Editing a nanobody against an Anopheles cystatin domain-containing protein

Target, the cystatin domain-containing protein from Anopheles: MAEEQQKEELCGGVQAEDDLQNPEHDKRITTALATTDGHAGKSYKMHSVTKQVVAGMKYVYIISFESDDSDQKYMISVWERPWLKDPAEAQIITFKEYTPNE

Starting nanobody, numbered sequentially along the chain: QVQLVESGGGLVQAGGSLRLSCAASGSIFSNYHLGWYRQAPGKQREVVATSDINGRTYYADSVKGRFTISRDNDKNTVDLQMNNLKPEDTADYYCRAIDLGSEYGFGDYWGQGTQVTVSS

Co-folded model of the target and the binder:
């Protein structure tokens, strides 16, 4: 199609992240998996990364585990506000099973 | 739009116990990072306890071993059981819910607060 507007929004807007090799993504995913009771230290495949400017930055990772026989995907959300002094506030992480809606 | 309503605040003697409850309307807590925060007069608001969507908890050092956060996703509530209360626990207590579990959505919601006063 004729035009794509790539625009960084201050209060929203989700952008795909093309650099899946950025080691900061692996750091966030590893930290997130350590918060789970069953997935700490697992090898994974990163299927997609999105980022969203909020108050700070929200990253969403879609991954699967290489040890699994199934195609089960998981979603990791990480909200970062690195200027905050309290670590529990500076990085807030979620993890859940993910089923695409097509 | 999510609305959070706290209850359970009041006056209690030092050494006593109190249970705060927070109920949500308009959304389901299963995708939310939840927390209790407090603000004493003249001080900055601080985190007290949090519960992530997997039930993993965090506690500020000042309340560890005395306070317990619990969530019930079926009832859309998050509670704070406060035991062995001290005068320094006196503050306005706020419920917070952060929508991080949706792929494209985001929300950061606060309740209006409930006052806890611990007398010596």
């Amino acid at each position: 199609m004729a035009e794509e507007q790539q625009k960084e929004e201050l209060c929203g807007g989700v952008q795909a992240e093309d650099d899946l090799q950025n080691p900061e993504h692996d750091k966030r995913i590893t930290t997130a998996l350590a918060t789970t009771d069953g997935h700490a230290g697992k090898s994974y495949k990163m299927h997609s990364v999105t980022k969203q400017v909020v108050a700070g930055m929200k990253y969403v990772y879609i991954i699967s585990f290489e040890s699994d026989d199934s195609d089960q995907k998981y979603m990791i959300s990480v909200w970062e506000r690195p200027w905050l002094k309290d670590p529990a506030e500076a990085q807030i992480i979620t993890f859940k099973e993910y089923t695409p809606n097509e | 739009q999510v609305q959070l309503v706290e209850s359970g605040g009041g006056l209690v003697q030092a050494g006593g116990s109190l249970r705060l409850s927070c109920a949500a309307s308009g959304s389901i807590f299963s995708n939310y990072h939840l927390g209790w925060y407090r603000q004493a007069p003249g001080k900055q608001r601080e985190v007290v306890a949090t519960s992530d969507i997997n039930g993993r908890t965090y506690y500020a050092d000042s309340v560890k071993g005395r306070f317990t956060i619990s969530r019930d996703n079926d009832k859309n509530t998050v509670d704070l059981q406060m035991n062995n209360l001290k005068p320094e626990d006196t503050a306005d207590y706020y419920c917070r819910a952060i929508d991080l579990g949706s792929e494209y959505g985001f929300g950061d919601y606060w309740g209006q607060g409930t006052q806890v006063t611990v007398s010596s």

All structures here were computed, and calculation rather than experiment decided whether an edit strengthened, weakened or maintained binding.

1. Leu100Tyr + Gly101Leu was predicted to be severely damaging, and no reliable binding pose emerged. In the starting nanobody, CDR3's Leu100 lay against target Lys58, Trp79, Ile92 and Thr94, while the backbones of residues 100 and 101 hydrogen-bonded to target Ser77 and Lys96, respectively. Both replacements were bulkier and may have crowded this close approach.

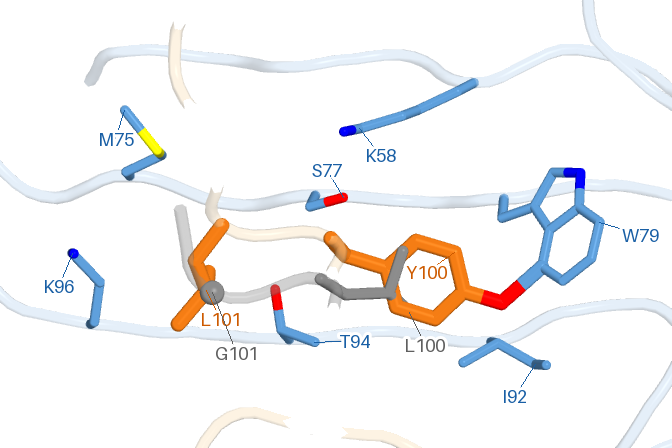
Leu100Tyr + Gly101Leu near target Trp79, Ile92 and Lys96, with old side chains gray, new ones orange and target residues blue. The close-ups each come from a single predicted structure, whose polar contacts are dashed; the discussion ignores those that don't recur across predictions.

2. With Ser102Val + Tyr104Arg in CDR3, predicted affinity was lower than at the start. Val102 lost serine's backbone hydrogen bond to target Lys58 and only grazed target Val60 and Met75. Arg104 kept tyrosine's contact with target Val14 and added a backbone bond to target Gln52, but binder Leu100 lost touch with target Lys58, suggesting a shifted loop.

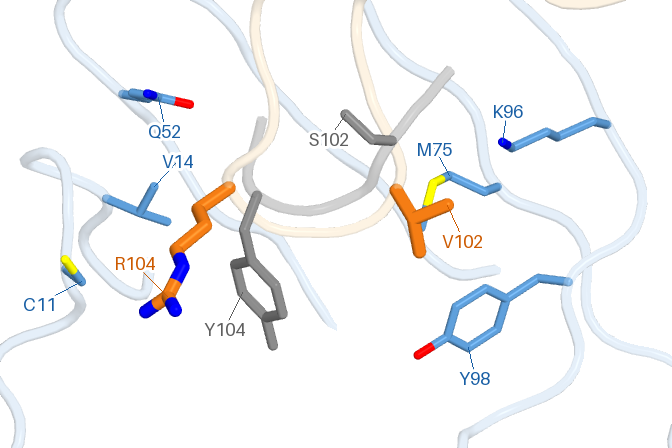
Ser102Val + Tyr104Arg with target Val14, Gln52 and Met75.

3. Gly101Ala + Glu103Phe was favored by the calculation and became the best design so far. Glu103 had touched target Met75 and Tyr98, hydrogen-bonding to the latter. Phe103 instead covered target Thr50, Val60, Ile62 and Met75, a largely nonpolar strand surface that plausibly suited a ring better than a charge. Ala101 preserved the backbone bond to target Lys96, and binder Leu100 and Tyr104 gained contacts with target Ser77 and Cys11, respectively. Neither edit was tested alone.

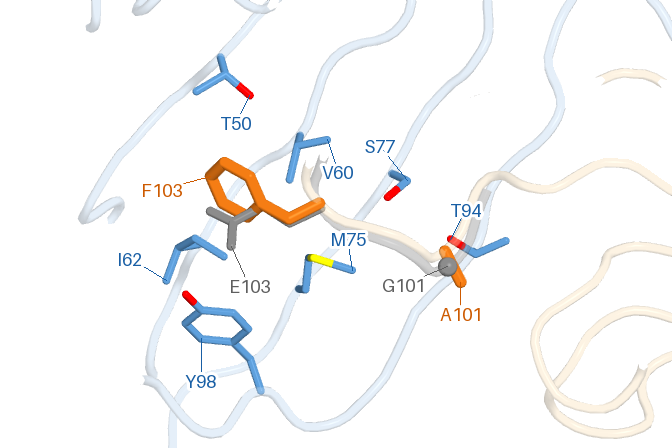
Gly101Ala + Glu103Phe with target Thr50, Val60, Ile62 and Met75.

4. The calculation strongly disfavored Arg96Lys + Leu100Pro and could not place the nanobody reliably. CDR3's Arg96 had formed a salt bridge with target Glu89, despite the like charge of target Arg81 nearby. Lysine kept the charge with less reach, while proline removed Leu100's backbone NH and shortened its side chain. Either could have been responsible.

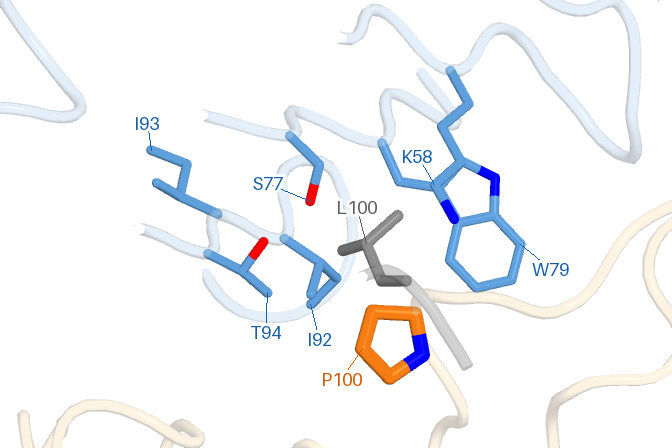
Leu100Pro with target Lys58, Ser77, Trp79 and Ile92.

5. Ala101Gly + Phe103Pro gave lower predicted affinity than the best design so far. Gly101 still bonded to target Lys96, but Pro103 reached only Met75 of the target patch that phenylalanine had covered. Binder Leu100 also lost its packing against target Ser77. The uncovered nonpolar surface was a likely cost.

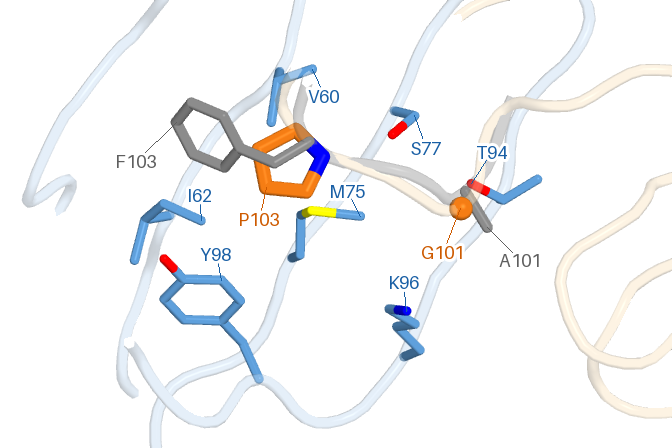
Ala101Gly + Phe103Pro with target Val60, Ile62, Met75 and Lys96.

6. Ile98Pro + Phe106Trp was predicted to be highly damaging, leaving no dependable pose. Both original CDR3 residues had rested against target Trp79, and Phe106 also met Val54 in a target loop. Proline's backbone constraint or tryptophan's larger ring may have disturbed this hydrophobic cluster.

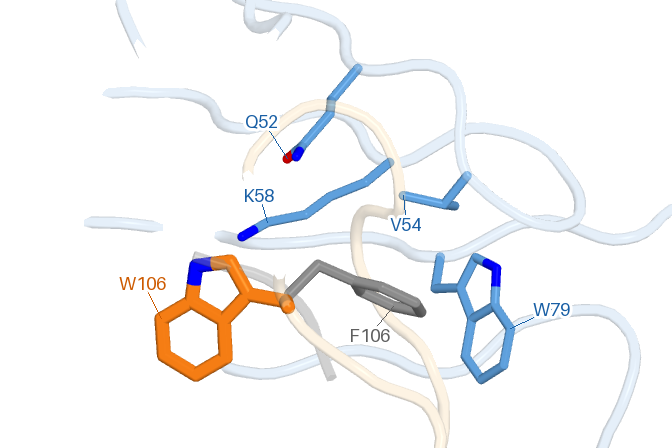
Phe106Trp, laid onto the earlier design's pose, with target Val54 and Trp79.

7. For Ile98Ser + Phe106Val, predicted affinity was much lower, again without a credible pose. Shrinking both residues, and making one polar, probably left too little hydrophobic surface against target Trp79.

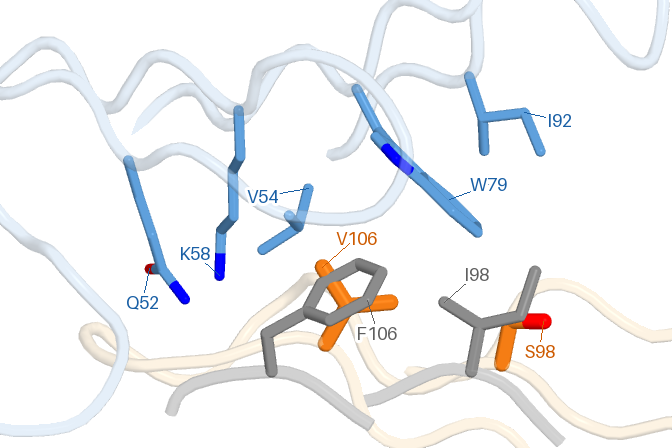
Ile98Ser + Phe106Val with target Val54, Trp79 and Ile92.

8. Tyr58Asp + Phe103Pro was heavily disfavored by the calculation, which settled on no trustworthy complex. The binder's CDR2 Tyr58 had leaned on target Ala88, so aromatic contacts were removed at separate sites. Pro103 had retained a pose in variant 5, suggesting that Asp58 or the combination added harm.

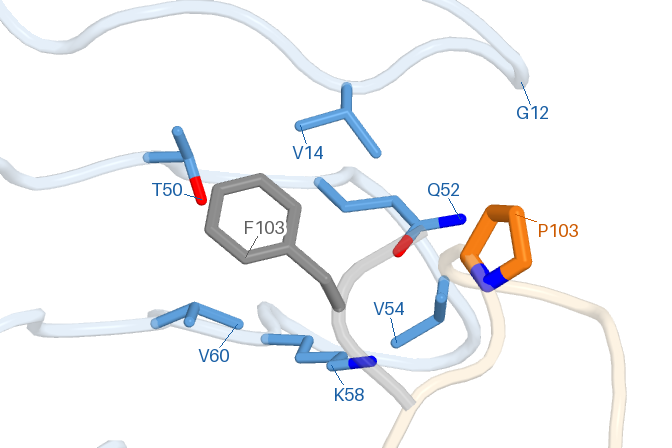
Phe103Pro, laid onto the earlier design's pose, with target Thr50, Gln52 and Val60.

9. Predicted affinity was far lower with His33Tyr + Asp108Phe, and the docking was uncertain. CDR1's His33 had contacted target Ile92, and CDR3's Asp108 had contacted target Trp79. Larger rings might seem suited to such hydrophobic partners, but there may have been no room.

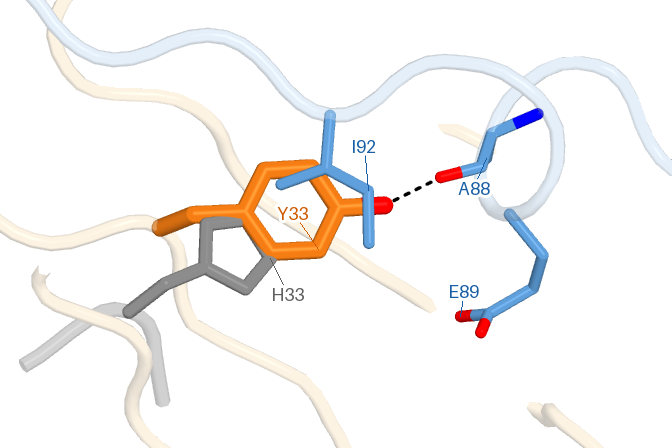
His33Tyr with target Ala88, Glu89 and Ile92.

10. Arg56Ser + Ala101Pro was predicted to be very damaging. CDR2's Arg56 had lain against Thr35 in a target helix and hydrogen-bonded to its backbone, whereas the short serine scarcely reached it. Pro101 touched target Thr94 and Lys96 but lost the backbone bond to Lys96. Either missing bond could have mattered.

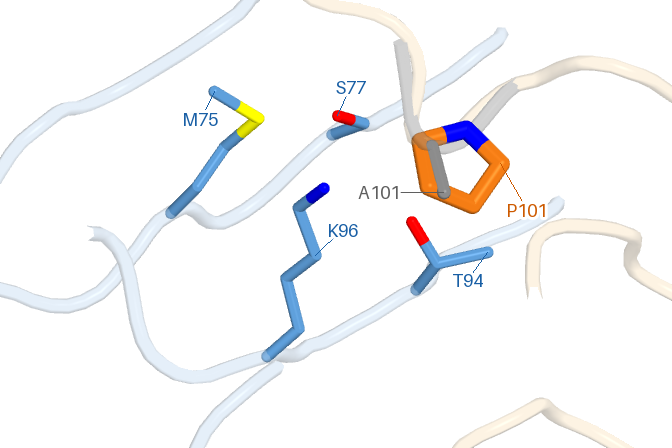
Ala101Pro with target Ser77, Thr94 and Lys96.

11. Arg96Asn + Leu100Gln was strongly disfavored, with no convincing pose computed. Neutral Asn96 could not replace the salt bridge to target Glu89. Gln100 put a polar amide where leucine had met target Trp79 and Ile92, probably a poor match.

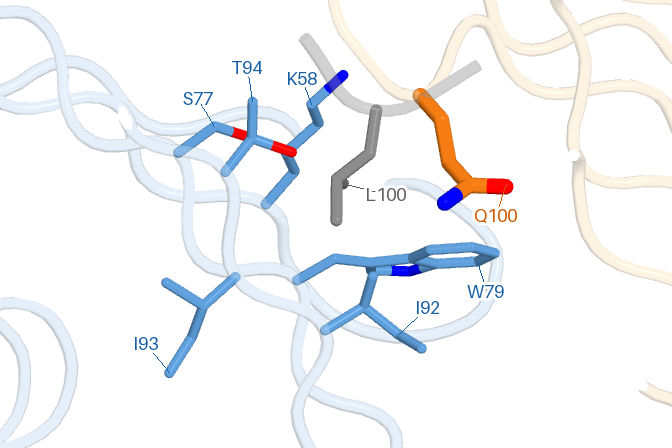
Leu100Gln with target Trp79, Ile92 and Thr94.

12. Tyr104Glu + Phe106Leu lowered predicted affinity. Glu104 kept target Val14 but lost Cys11, while Leu106 still met target Val54 and Trp79. Despite some new contacts elsewhere, binder Asn54 lost its hydrogen bond to target Phe95's backbone, Leu100 its contact with target Lys58, and Ala101 its bond to target Lys96. The cost may therefore have been spread across the interface.

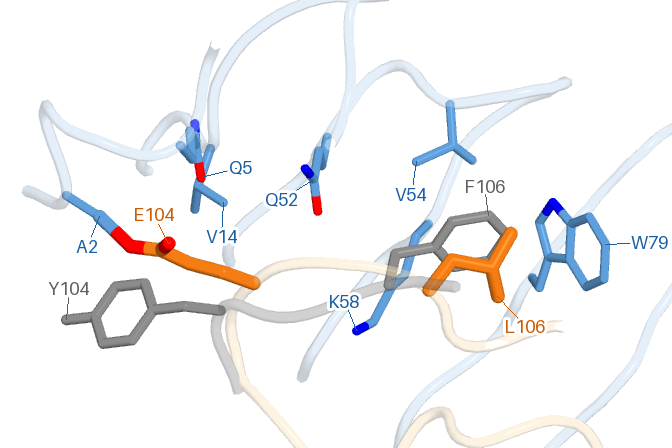
Tyr104Glu + Phe106Leu with target Val14, Val54 and Trp79.

13. The calculation disfavored Ile53Pro + Ser102Tyr. CDR2's residue 53 moved from target Lys96 to Thr94, and Tyr102 kept the backbone bond to target Lys58. Binder Val47 and Tyr58 gained contacts with target Asp86, but binder residues 54, 100 and 101 suffered the same losses as in variant 12, hinting at a less favorable seating.

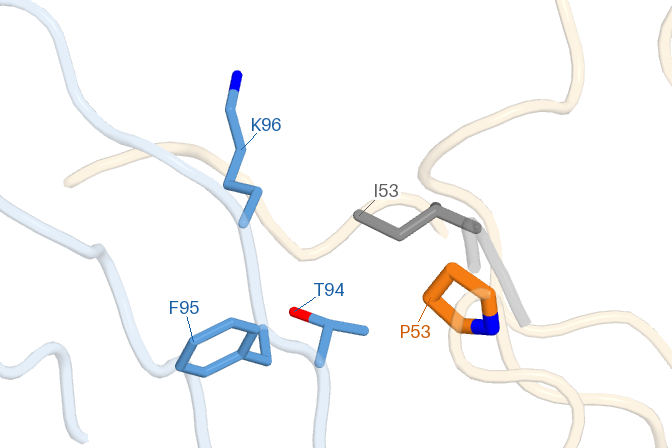
Ile53Pro with target Thr94, Phe95 and Lys96.

14. Asn54Tyr + Tyr104Phe was predicted to be damaging. Phe104 retained tyrosine's contacts with target Cys11 and Val14. In CDR2, Tyr54 lay against target Phe95 but gave up asparagine's hydrogen bond to its backbone. That exchange was the more visible explanation, though the missing hydroxyl at 104 could also have counted.

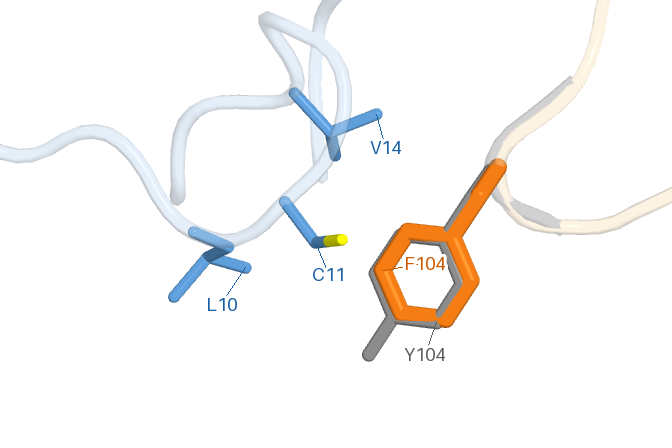
Tyr104Phe with target Leu10, Cys11 and Val14.

15. With Arg56Asn + Phe106Val, predicted affinity was much lower. Asn56 kept the bond to target Thr35's backbone without arginine's packing, and the smaller Val106 still touched target Val54 and Trp79. Contacts appeared with target Tyr98 and Gln52, but the losses at binder residues 54, 100 and 101 recurred. Reaching the same partners with shorter side chains apparently was not enough.

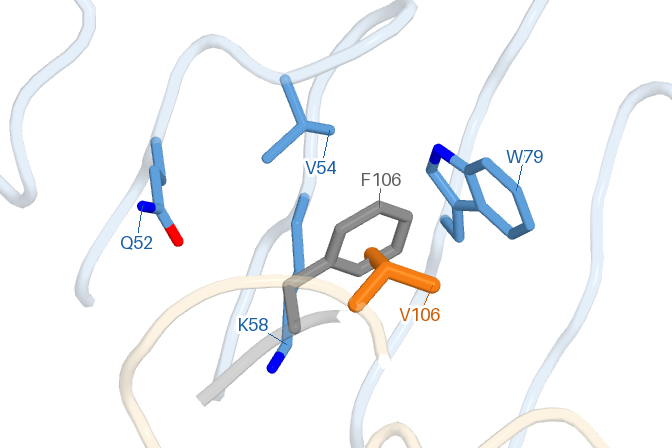
Phe106Val with target Gln52, Val54 and Trp79.

16. Arg96Phe + Phe106Tyr was predicted to be severely damaging and yielded no reliable complex. Phe96 could not form the salt bridge to target Glu89, and Tyr106 added a hydroxyl to the ring that had met target Val54 and Trp79. The lost charge seemed the likelier cause, but was not isolated.

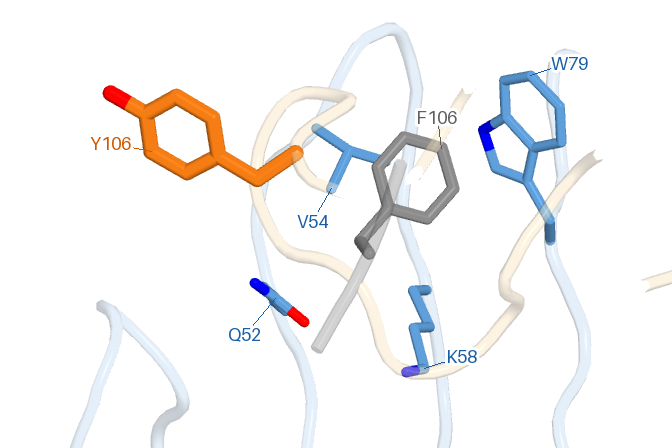
Phe106Tyr, laid onto the earlier design's pose, with target Val54 and Trp79.

17. The calculation strongly disfavored Ile53Pro + Phe103Pro, finding no dependable pose. Each proline had allowed a pose in another pairing. Together they may have cost too much, replacing the side chains against target Lys96 and the target's Val60 patch while constraining both loops.

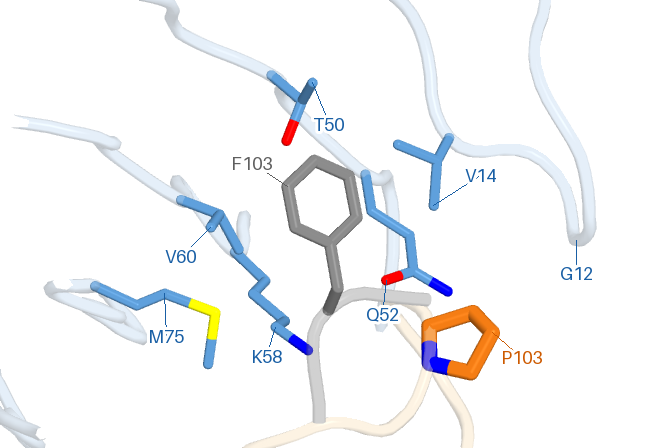
Phe103Pro, laid onto the earlier design's pose, with target Thr50, Val60 and Met75.

18. Leu100Ile + Gly105Ser was predicted to be advantageous and became the best design so far. Ile100 kept all of leucine's contacts and added a backbone hydrogen bond to target Lys58, while CDR3's Ser105 preserved glycine's backbone bond to that residue. Binder Ala101 gained target Thr94 and Phe103 gained target Tyr98, although Tyr104 lost target Cys11. Beta-branched isoleucine and a less flexible residue than glycine may have steadied the loop.

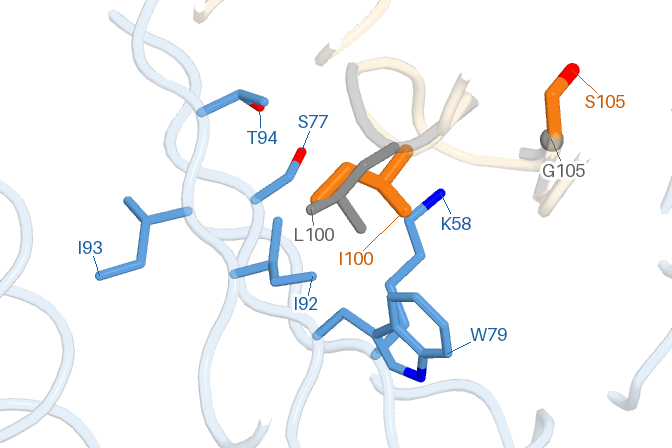
Leu100Ile + Gly105Ser with target Lys58, Ser77, Trp79 and Ile92.

19. Tyr32Leu + His33Asp in CDR1 gave higher predicted affinity still, and was kept. Residue 32 had no stable target contact before or after, and Asp33 only brushed target Ile92, Ile93 and Thr94, where histidine had rested on Ile92. Binder Asn31 gained a hydrogen bond to target Lys96 and Tyr104 regained target Cys11, while framework Tyr37 lost its contacts with target Glu89. These contacts did not clearly explain the gain.

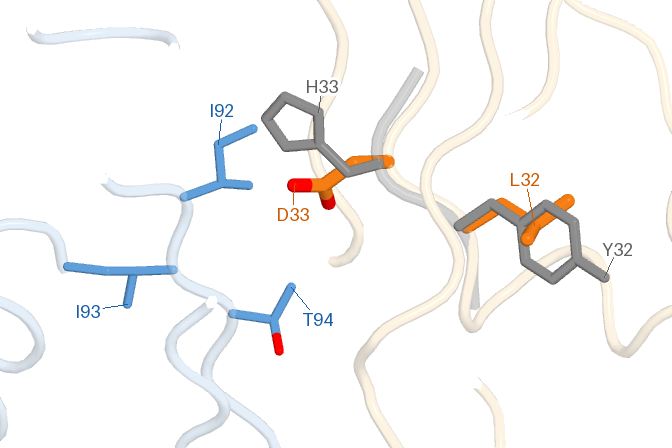
Tyr32Leu + His33Asp with target Ile92, Ile93 and Thr94.

Variant 19 was the best overall, with a confidently modelled interface and much higher predicted affinity than the start. It carried Tyr32Leu + His33Asp + Leu100Ile + Gly101Ala + Glu103Phe + Gly105Ser.

Final nanobody: QVQLVESGGGLVQAGGSLRLSCAASGSIFSNLDLGWYRQAPGKQREVVATSDINGRTYYADSVKGRFTISRDNDKNTVDLQMNNLKPEDTADYYCRAIDIASFYSFGDYWGQGTQVTVSS

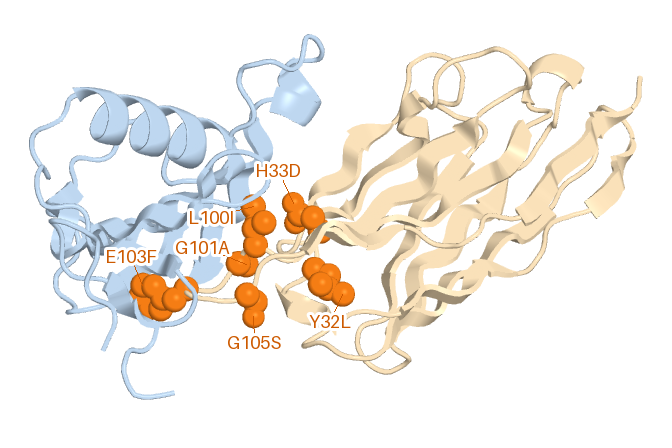
The final complex, with the target pale blue, the binder pale orange and side chains differing from the start as orange spheres.

The predictions favored a CDR3 fitted closely against the target's strands, although paired edits left individual contributions uncertain. Binder Ile98, Ile100 and Phe106 supplied hydrophobic side chains around target Trp79, Phe103 covered the patch around target Val60 and Met75, and Tyr104 met target Cys11 and Val14. Backbone bonds from binder residues 100, 101, 102 and 105 tied the loop to target Lys58, Ser77 and Lys96, with small side chains preferred at 101, 102 and 105.

Outside that core, the calculations favored keeping binder Arg96 for target Glu89, long Arg56 for target Thr35, and Asn54 and Asn31 for hydrogen bonds to target Phe95 and Lys96. They argued against prolines in the contacting loops, extra bulk at binder positions 33, 100 and 101, polar replacements at 98 or 100, and any of the tested substitutes for Phe106.